# Tuning a minibinder against an Ilyobacter thioesterase

A glutamate sits right beside an arginine on a helix of our target, a thioesterase superfamily protein from Ilyobacter. Nearby runs a strand with its backbone open for pairing.

Target sequence: MFISKYQVRISDINYGGHMGNERALVAFQQARIEWLKTIGLSEISIGEDKGLIQRRANVEYLREISLGDILNIKIYPVEIRGSYFVLSHEVTNQEGVKVLTGNVTLGSFDYSDKKLAKIPNTLKKILEKEKSQNDRV

Starting minibinder, 79 residues: QDDPNDVDINVIIVRNDDGSYTFYLSFIQRGEEVGELTITVRDAEEARRTLDRIERNADEIASYFGPVGRARLYVYFYN

Co-folded model of the target and the binder:
């Protein structure tokens, strides 16, 4: 489990003064980049000359999100397969209210072959450990 | 000139029984689906603002799923 803080900025805001609904993907990606950094990886380098690509996302806005809100983004793996995994996102505001949820499906991508490939073993072991810890809770 | 990274974005908008709206976006590149996005918003006003943002930012939204040449948007409404 990883938790990231994201401050809602003016670039996130729609005409009504609330976070644009497509901007959840930016917040999720920022949290993922921060998590990968803690394990020595990046989106473009997850080992074995592989990177991550996004294949699917689901986003549900539960409450309006306003300029200056501080979002706490909890991420954890919920599905792990040979060439892809799914991260779940639970987002609370500075008052602890759940405001946003979503899942992102991330594929392991071979830059040389330009296609999906097996998740590098180092990352897969980390994902399996994280998922096992969450399933026990 | 056609770019192999050009993306067609199909947007299906559904009004749910509880008054919320769900946007189903599929991203098509060279005739194949390369990405999917589902956005659920609470009401019609948020849905209208969401559609406006998607229309204005189609290239940026498509780029979350890979390299993008041009994004072309196709919107469908279901009741």
């Amino acid at each position: 489990m990883f938790i990231s803080k994201y401050q809602v900025r003016i670039s996130d805001i729609n005409y009504g003064g609330h976070m644009g609904n497509e901007r959840a993907l930016v917040a999720f990606q920022q949290a993922r980049i921060e998590w990968l950094k803690t394990i020595g990886l990046s989106e473009i380098s997850i080992g074995e000359d592989k990177g991550l690509i996004q294949r699917r996302a689901n986003v549900e806005y539960l409450r309006e999100i306003s300029l200056g809100d501080i979002l706490n983004i909890k991420i954890y793996p919920v599905e792990i397969r040979g060439s892809y995994f799914v991260l779940s996102h639970e987002v609370t505001n500075q008052e602890g209210v759940k405001v946003l949820t979503g899942n992102v499906t991330l594929g392991s991508f071979d830059y040389s072959d330009k296609k999906l490939a097996k998740i590098p073993n180092t990352l897969k072991k980390i994902l399996e450990k994280e998922k096992s810890q969450n399933d026990r809770v | 000139q056609d770019d192999p990274n050009d993306v067609d974005i199909n947007v299906i908008i559904v009004r749910n029984d509880d008054g919320s709206y769900t946007f189903y976006l599929s991203f098509i590149q060279r005739g194949e689906e390369v990405g999917e996005l589902t956005i659920t918003v609470r009401d019609a006003e948020e849905a209208r603002r969401t559609l406006d943002r998607i229309e204005r930012n189609a290239d940026e939204i498509a780029s979350y799923f890979g390299p993008v040449g041009r994004a072309r948007l196709y919107v469908y409404f279901y009741n």

Every structure and binding effect described here is computed rather than measured.

The binder's third strand pairs with target residues R55 through Y61. Its first helix lies near target N14 and N21, and its second covers target E22 through V26.

## Design 1: R49->E

Binder R49, in the first helix, only grazes target N14, G16, H18 and E64. The R49->E variant's predicted binding is on par with the start's. E49 hydrogen-bonds to target N14 without apparent benefit, so the starting design remains the current lead.

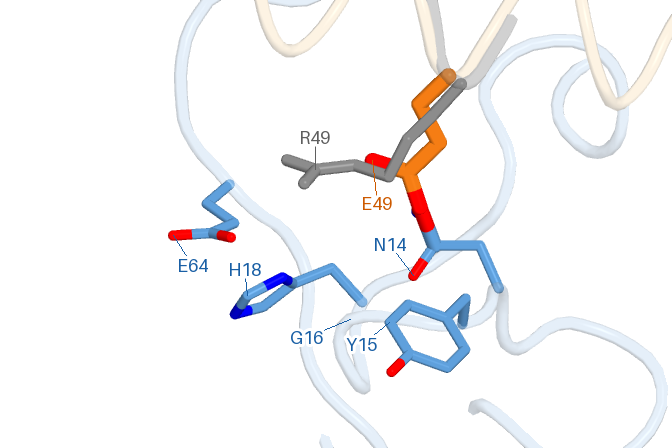
R49->E near target N14, H18 and E64, with the old side chain gray, the new one orange and target residues blue. Only one of the repeated predictions is pictured each time, with dashes for its possible hydrogen bonds; the discussion ignores those that don't recur across predictions.

## Design 2: R53->D + Y76->R

Binder R53, in the first helix, rests against target N14 and salt-bridges E22, while the fourth strand's Y76 has no steady target contact. Given both changes, predicted binding rises sharply, making this the current lead.

D53 hydrogen-bonds to target N14 and the N21 backbone, and binder N57 gains a hydrogen bond to target E22. These may outweigh placing an acid near E22. R76 makes no steady contact, but its contribution cannot be separated.

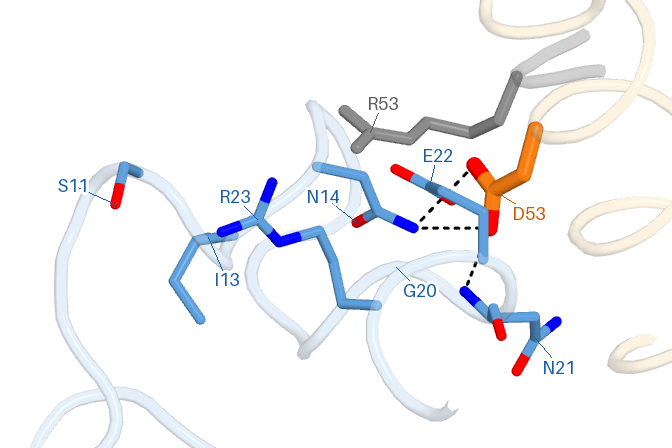
R53->D beside target N14, N21 and E22.

## Design 3: E36->L + F65->M

Binder E36, on the pairing strand, salt-bridges target R56, and the second helix's F65 leans on target Q54 and R55. With these changes, the modelled complex seems more loosely bound than the current lead, and both are dropped.

L36 keeps the backbone pairing but loses the salt bridge, while M65 touches target Q54 and R56. The lost charge or the lost ring could be responsible.

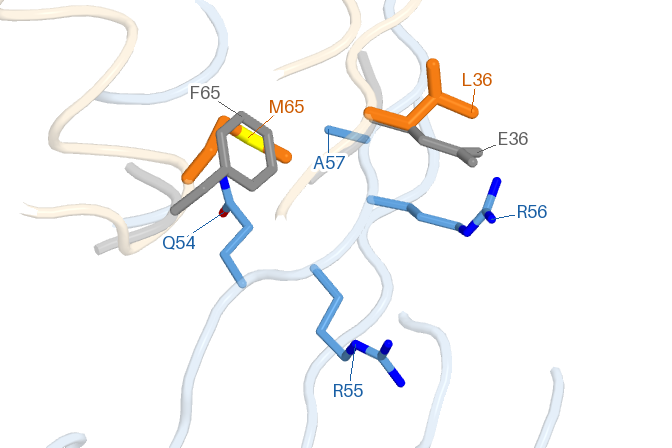
E36->L + F65->M along target Q54 through A57.

## Design 4: V34->I + Y64->E

Binder V34 makes a backbone hydrogen bond to target R55. The second helix's Y64 covers target L25 and V26 and hydrogen-bonds to V26 and Q54. The changes are predicted to leave binding as is, and neither is kept. I34 retains its bond and E64 still reaches target L25, suggesting that tyrosine is dispensable.

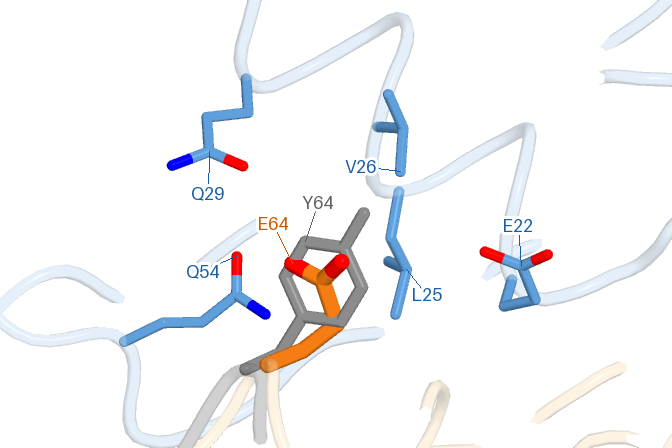
Y64->E near target L25, V26 and Q54.

## Design 5: Y64->A + F65->V

These neighboring binder rings cover target L25, V26, Q54 and R55. Shrinking both is computed to be strongly affinity-reducing, so the current lead stands. No reliable bound arrangement emerges. Lost packing is plausible, but there are no contacts to confirm it.

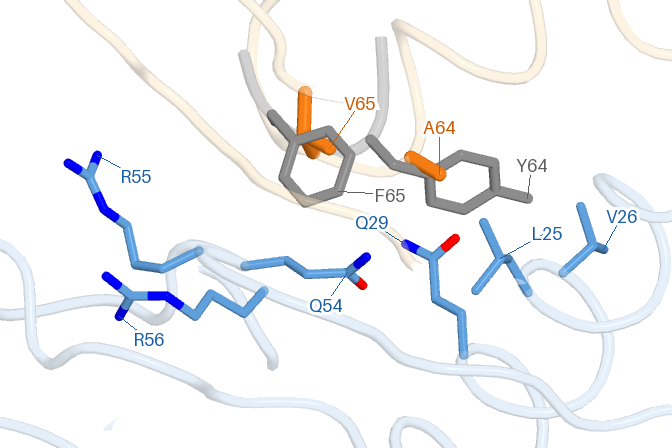
Y64->A + F65->V with target L25, V26, Q54 and R55.

## Design 6: A58->P + E60->R

In the binder's second helix, A58 has no steady target contact, while E60 salt-bridges target R23 but sits near the like-charged E22. Following the changes, the complex shows improved predicted binding and becomes the current lead.

R60 lies against target E22 and salt-bridges it, despite nearby R23. Binder I39 gains contact with target N21 as binder T50 loses it. The charge reversal may suit this helix, though proline could also contribute.

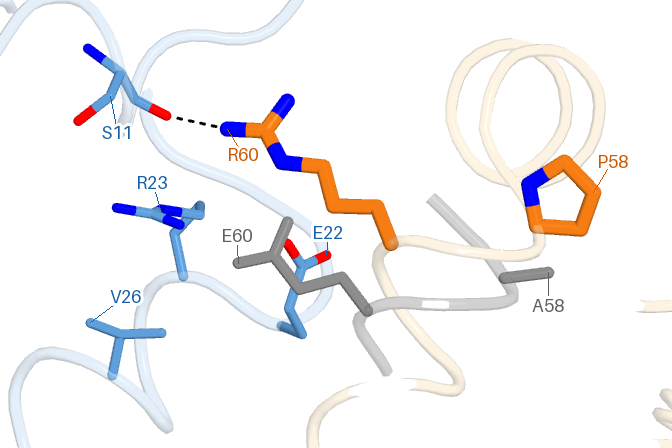
A58->P + E60->R with target E22 and R23.

## Design 7: R60->Y + F65->G

Binder R60 pairs with target E22, and F65 rests on target Q54 and R55. This variant's predicted binding is far weaker than the current lead's, and it is discarded.

Y60 touches target E22 and V26 without a salt bridge, G65 hardly reaches target Q54, and binder Y64 leaves target L25. Losing charge and bulk together probably unsettles the helix.

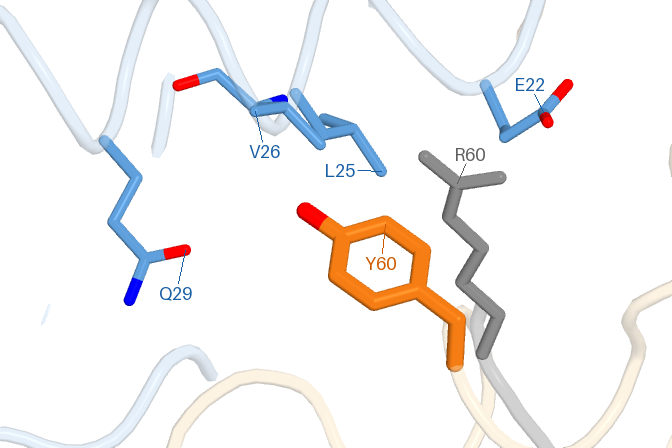
R60->Y near target E22 and V26, with the old binder laid onto the new pose.

## Design 8: E46->D + D53->Y

In the binder's first helix, E46 sits near target E64, another acid, and D53 hydrogen-bonds to target N14. Given these changes, modelled binding stays level, and neither carries forward. Y53 meets target N21 and hydrogen-bonds to E22, but binder R60 loses its packing there, perhaps an even trade.

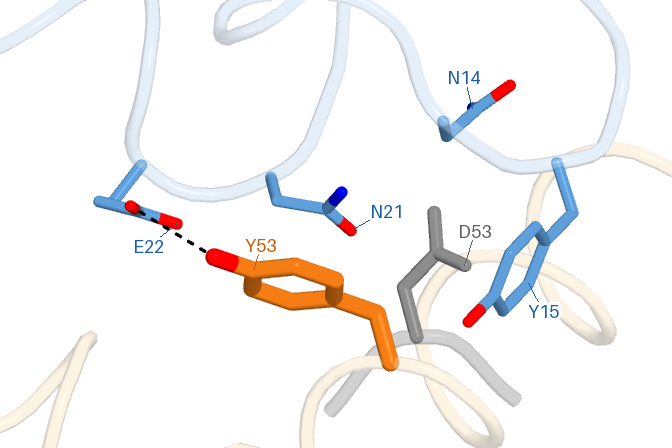
D53->Y among target N14, N21 and E22.

## Design 9: Y64->H

In the current lead, binder Y64 touches target L25 and Q54 and hydrogen-bonds to the latter. With Y64->H, the modelled complex seems more tightly bound, and this design takes over.

H64 stays against target L25 and makes a backbone hydrogen bond to Q54, while binder V34 regains one to target R55. Binder D53 loses its hold on target N14, but the smaller ring may let helix and strand settle better.

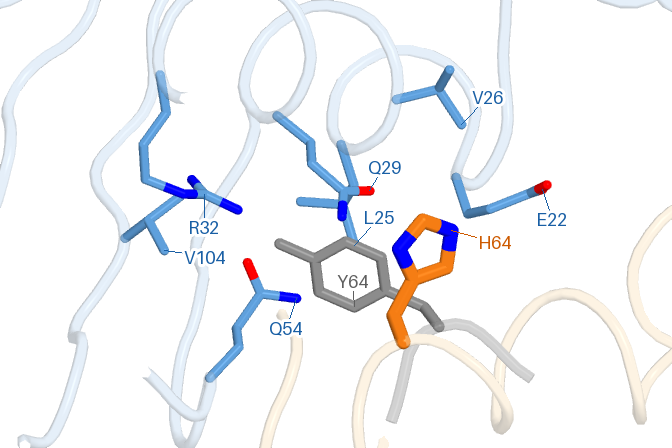
Y64->H beside target L25, Q29 and Q54.

## Design 10: E46->Q + R60->Q

Binder E46 now hydrogen-bonds to target N14 and H18, and R60 salt-bridges target E22. Neutralizing both is expected to leave binding as is, so the current lead stays. The glutamines only brush the target, while binder F65 adds contact with target R56. The lost polar contacts appear dispensable.

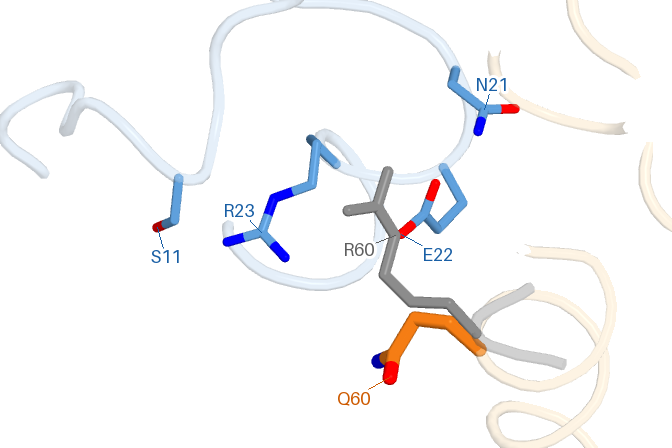
R60->Q near target E22 and R23.

## Design 11: I54->L

Binder I54, in the first helix, just grazes target N21. The change is predicted to be affinity-neutral and is not kept. L54 sits more fully against N21, but a hydrocarbon probably gains little from a polar amide.

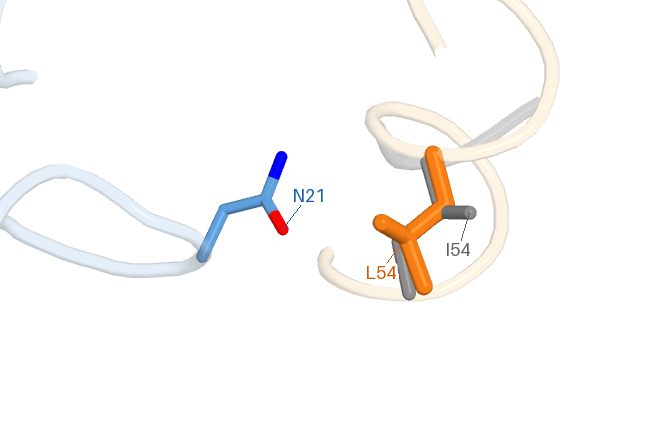
I54->L next to target N21.

## Design 12: E46->D

Binder E46 reaches target N14 and H18 with hydrogen bonds. Following E46->D, the complex shows unchanged computed binding, and E46 stays. The shorter aspartate has no steady target contact, again suggesting that those bonds add little.

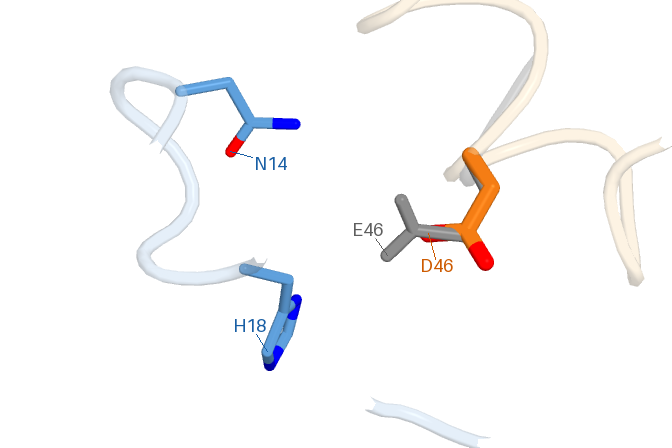
E46->D with target N14 and H18.

## Design 13: E33->T

Binder E33, on the pairing strand, makes a backbone hydrogen bond to target R55. The variant's predicted binding matches that of the current lead, which stays. T33 scarcely meets R55, so this end of the pairing seems forgiving.

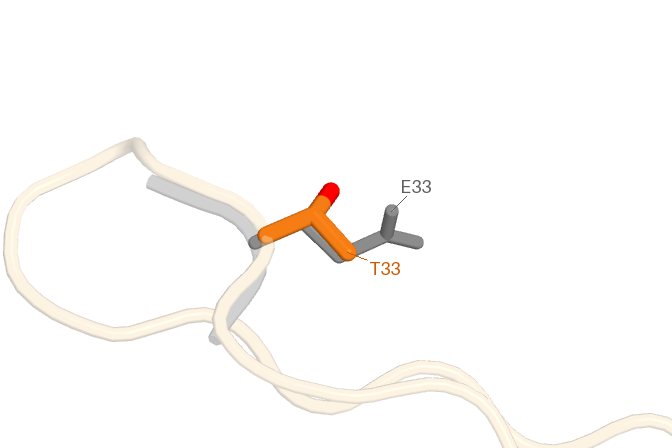
E33->T, with no target residue close enough to draw.

## Design 14: I54->W + F65->E

Binder I54 skims target N21, while F65 lies against target Q54 and R55. Given both changes, predicted binding drops steeply, and neither is kept.

W54 hydrogen-bonds to target E22, but E65 hardly contacts target Q54, and binder H64 loses its bond there. The missing phenyl ring is a likely cause, though tryptophan's bulk may contribute.

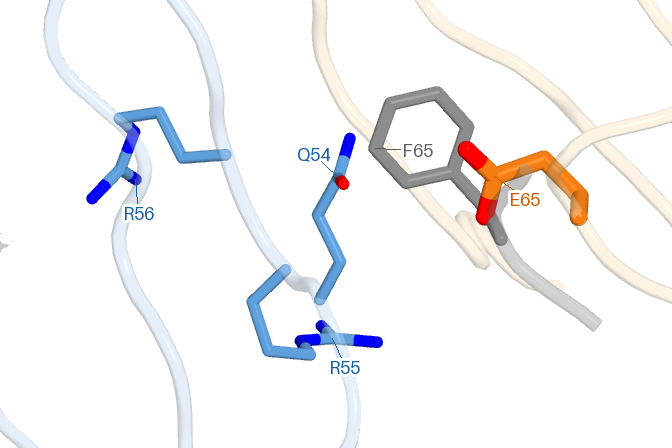
F65->E beside target Q54, R55 and R56.

## Design 15: T38->F + R60->Q

Binder T38 pairs with the backbone of target A57 and V59, and R60 salt-bridges target E22. With these changes, the modelled complex seems just as tightly bound, so the current lead holds.

F38 keeps the pairing and rests on target N58, while Q60 hydrogen-bonds to target E22. A neutral donor can apparently stand in for arginine.

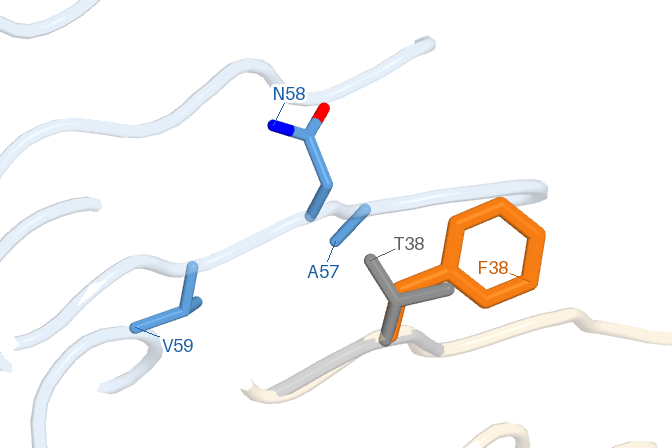
T38->F across from target A57, N58 and V59.

## Design 16: R60->E + H64->Y

Binder R60 engages target E22, and H64 contacts target L25 and Q54. Restoring both starting residues weakens predicted binding, so R60 and H64 stay.

E60 salt-bridges target R23 but again sits near E22, and Y64 lacks the backbone bond to target Q54. Either could matter, consistent with designs 6 and 9.

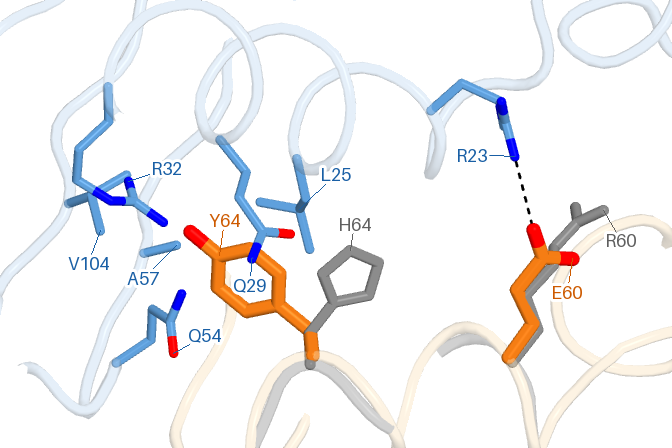
R60->E + H64->Y with target R23, L25 and Q54.

## Design 17: E33->D + R49->T

Binder E33 makes its backbone bond to target R55, while R49 now touches target N14 and G16 and hydrogen-bonds to H18. The pair is computed to be affinity-neutral and is not adopted. D33 loses steady contact and T49 keeps only target N14, suggesting that both positions are peripheral.

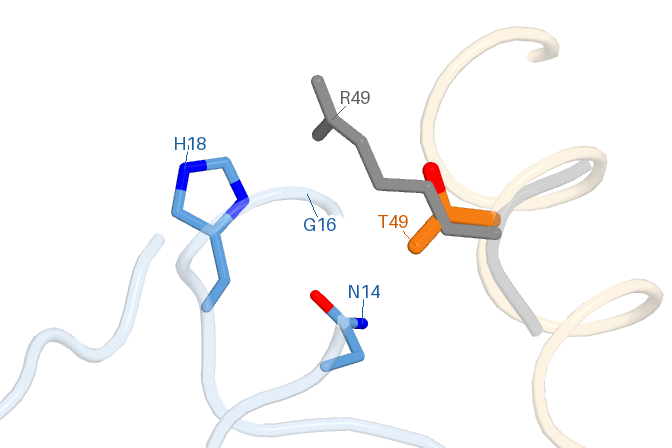
R49->T near target N14, G16 and H18.

## Design 18: F65->L

Binder F65, against target Q54 and R55, now changes alone. Following F65->L, the complex shows severely impaired predicted binding, so phenylalanine stays.

L65 makes no steady target contact. Binder H64 loses its bond to target Q54, and binder I39 and D53 leave target N21. Hydrophobicity alone seems insufficient: the ring's reach and flat face probably help seat the binder.

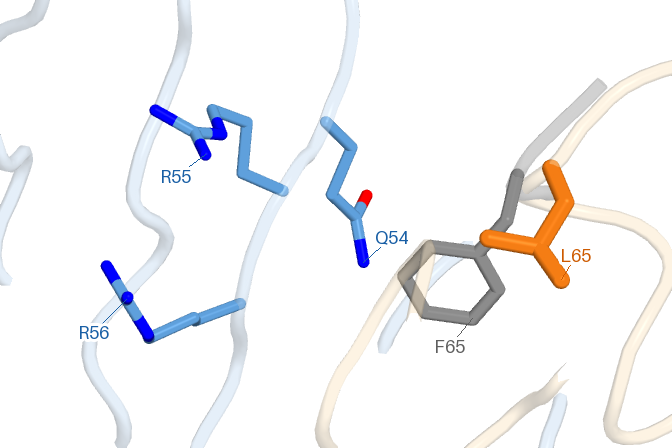
F65->L beside target Q54, R55 and R56.

## What this target wants

The best design overall is design 9, carrying R53->D + A58->P + E60->R + Y64->H + Y76->R. It is predicted to bind far better than the start, with a confidently modelled interface.

Final sequence: QDDPNDVDINVIIVRNDDGSYTFYLSFIQRGEEVGELTITVRDAEEARRTLDDIERNPDRIASHFGPVGRARLYVRFYN

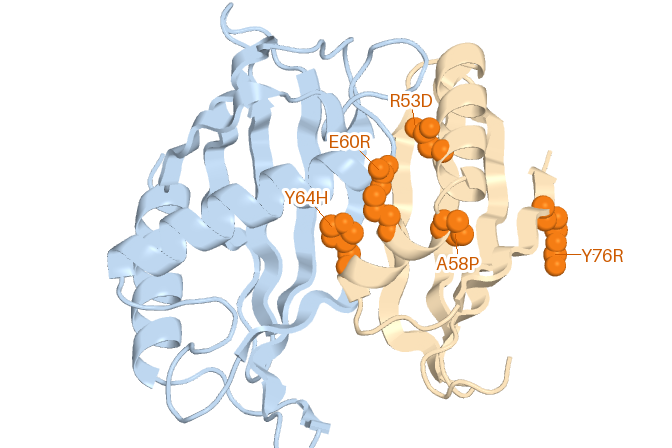
The final complex, with the target pale blue, the binder pale orange and side chains that differ from the start as orange spheres.

The predictions favor a binder strand whose residues 36, 38 and 40 pair with the backbone of target R55 through Y61, flanked by hydrophobic L37 and I39. They most clearly favor phenylalanine at binder position 65, against target Q54 and R55. Every design replacing it fares worse, even with leucine as the only change. Binder E36 complements target R56, though its salt bridge is never tested alone.

On the binder's helices, the predictions prefer histidine to tyrosine at 64, beside target L25. Position 60, facing target E22, accepts arginine or glutamine, while glutamate seems best avoided. At 53, designs with aspartate or tyrosine outperform those with arginine, although other changes accompany them. Binder positions 33, 46 and 49 tolerate every replacement tried, a reminder that a modelled hydrogen bond need not add predicted affinity.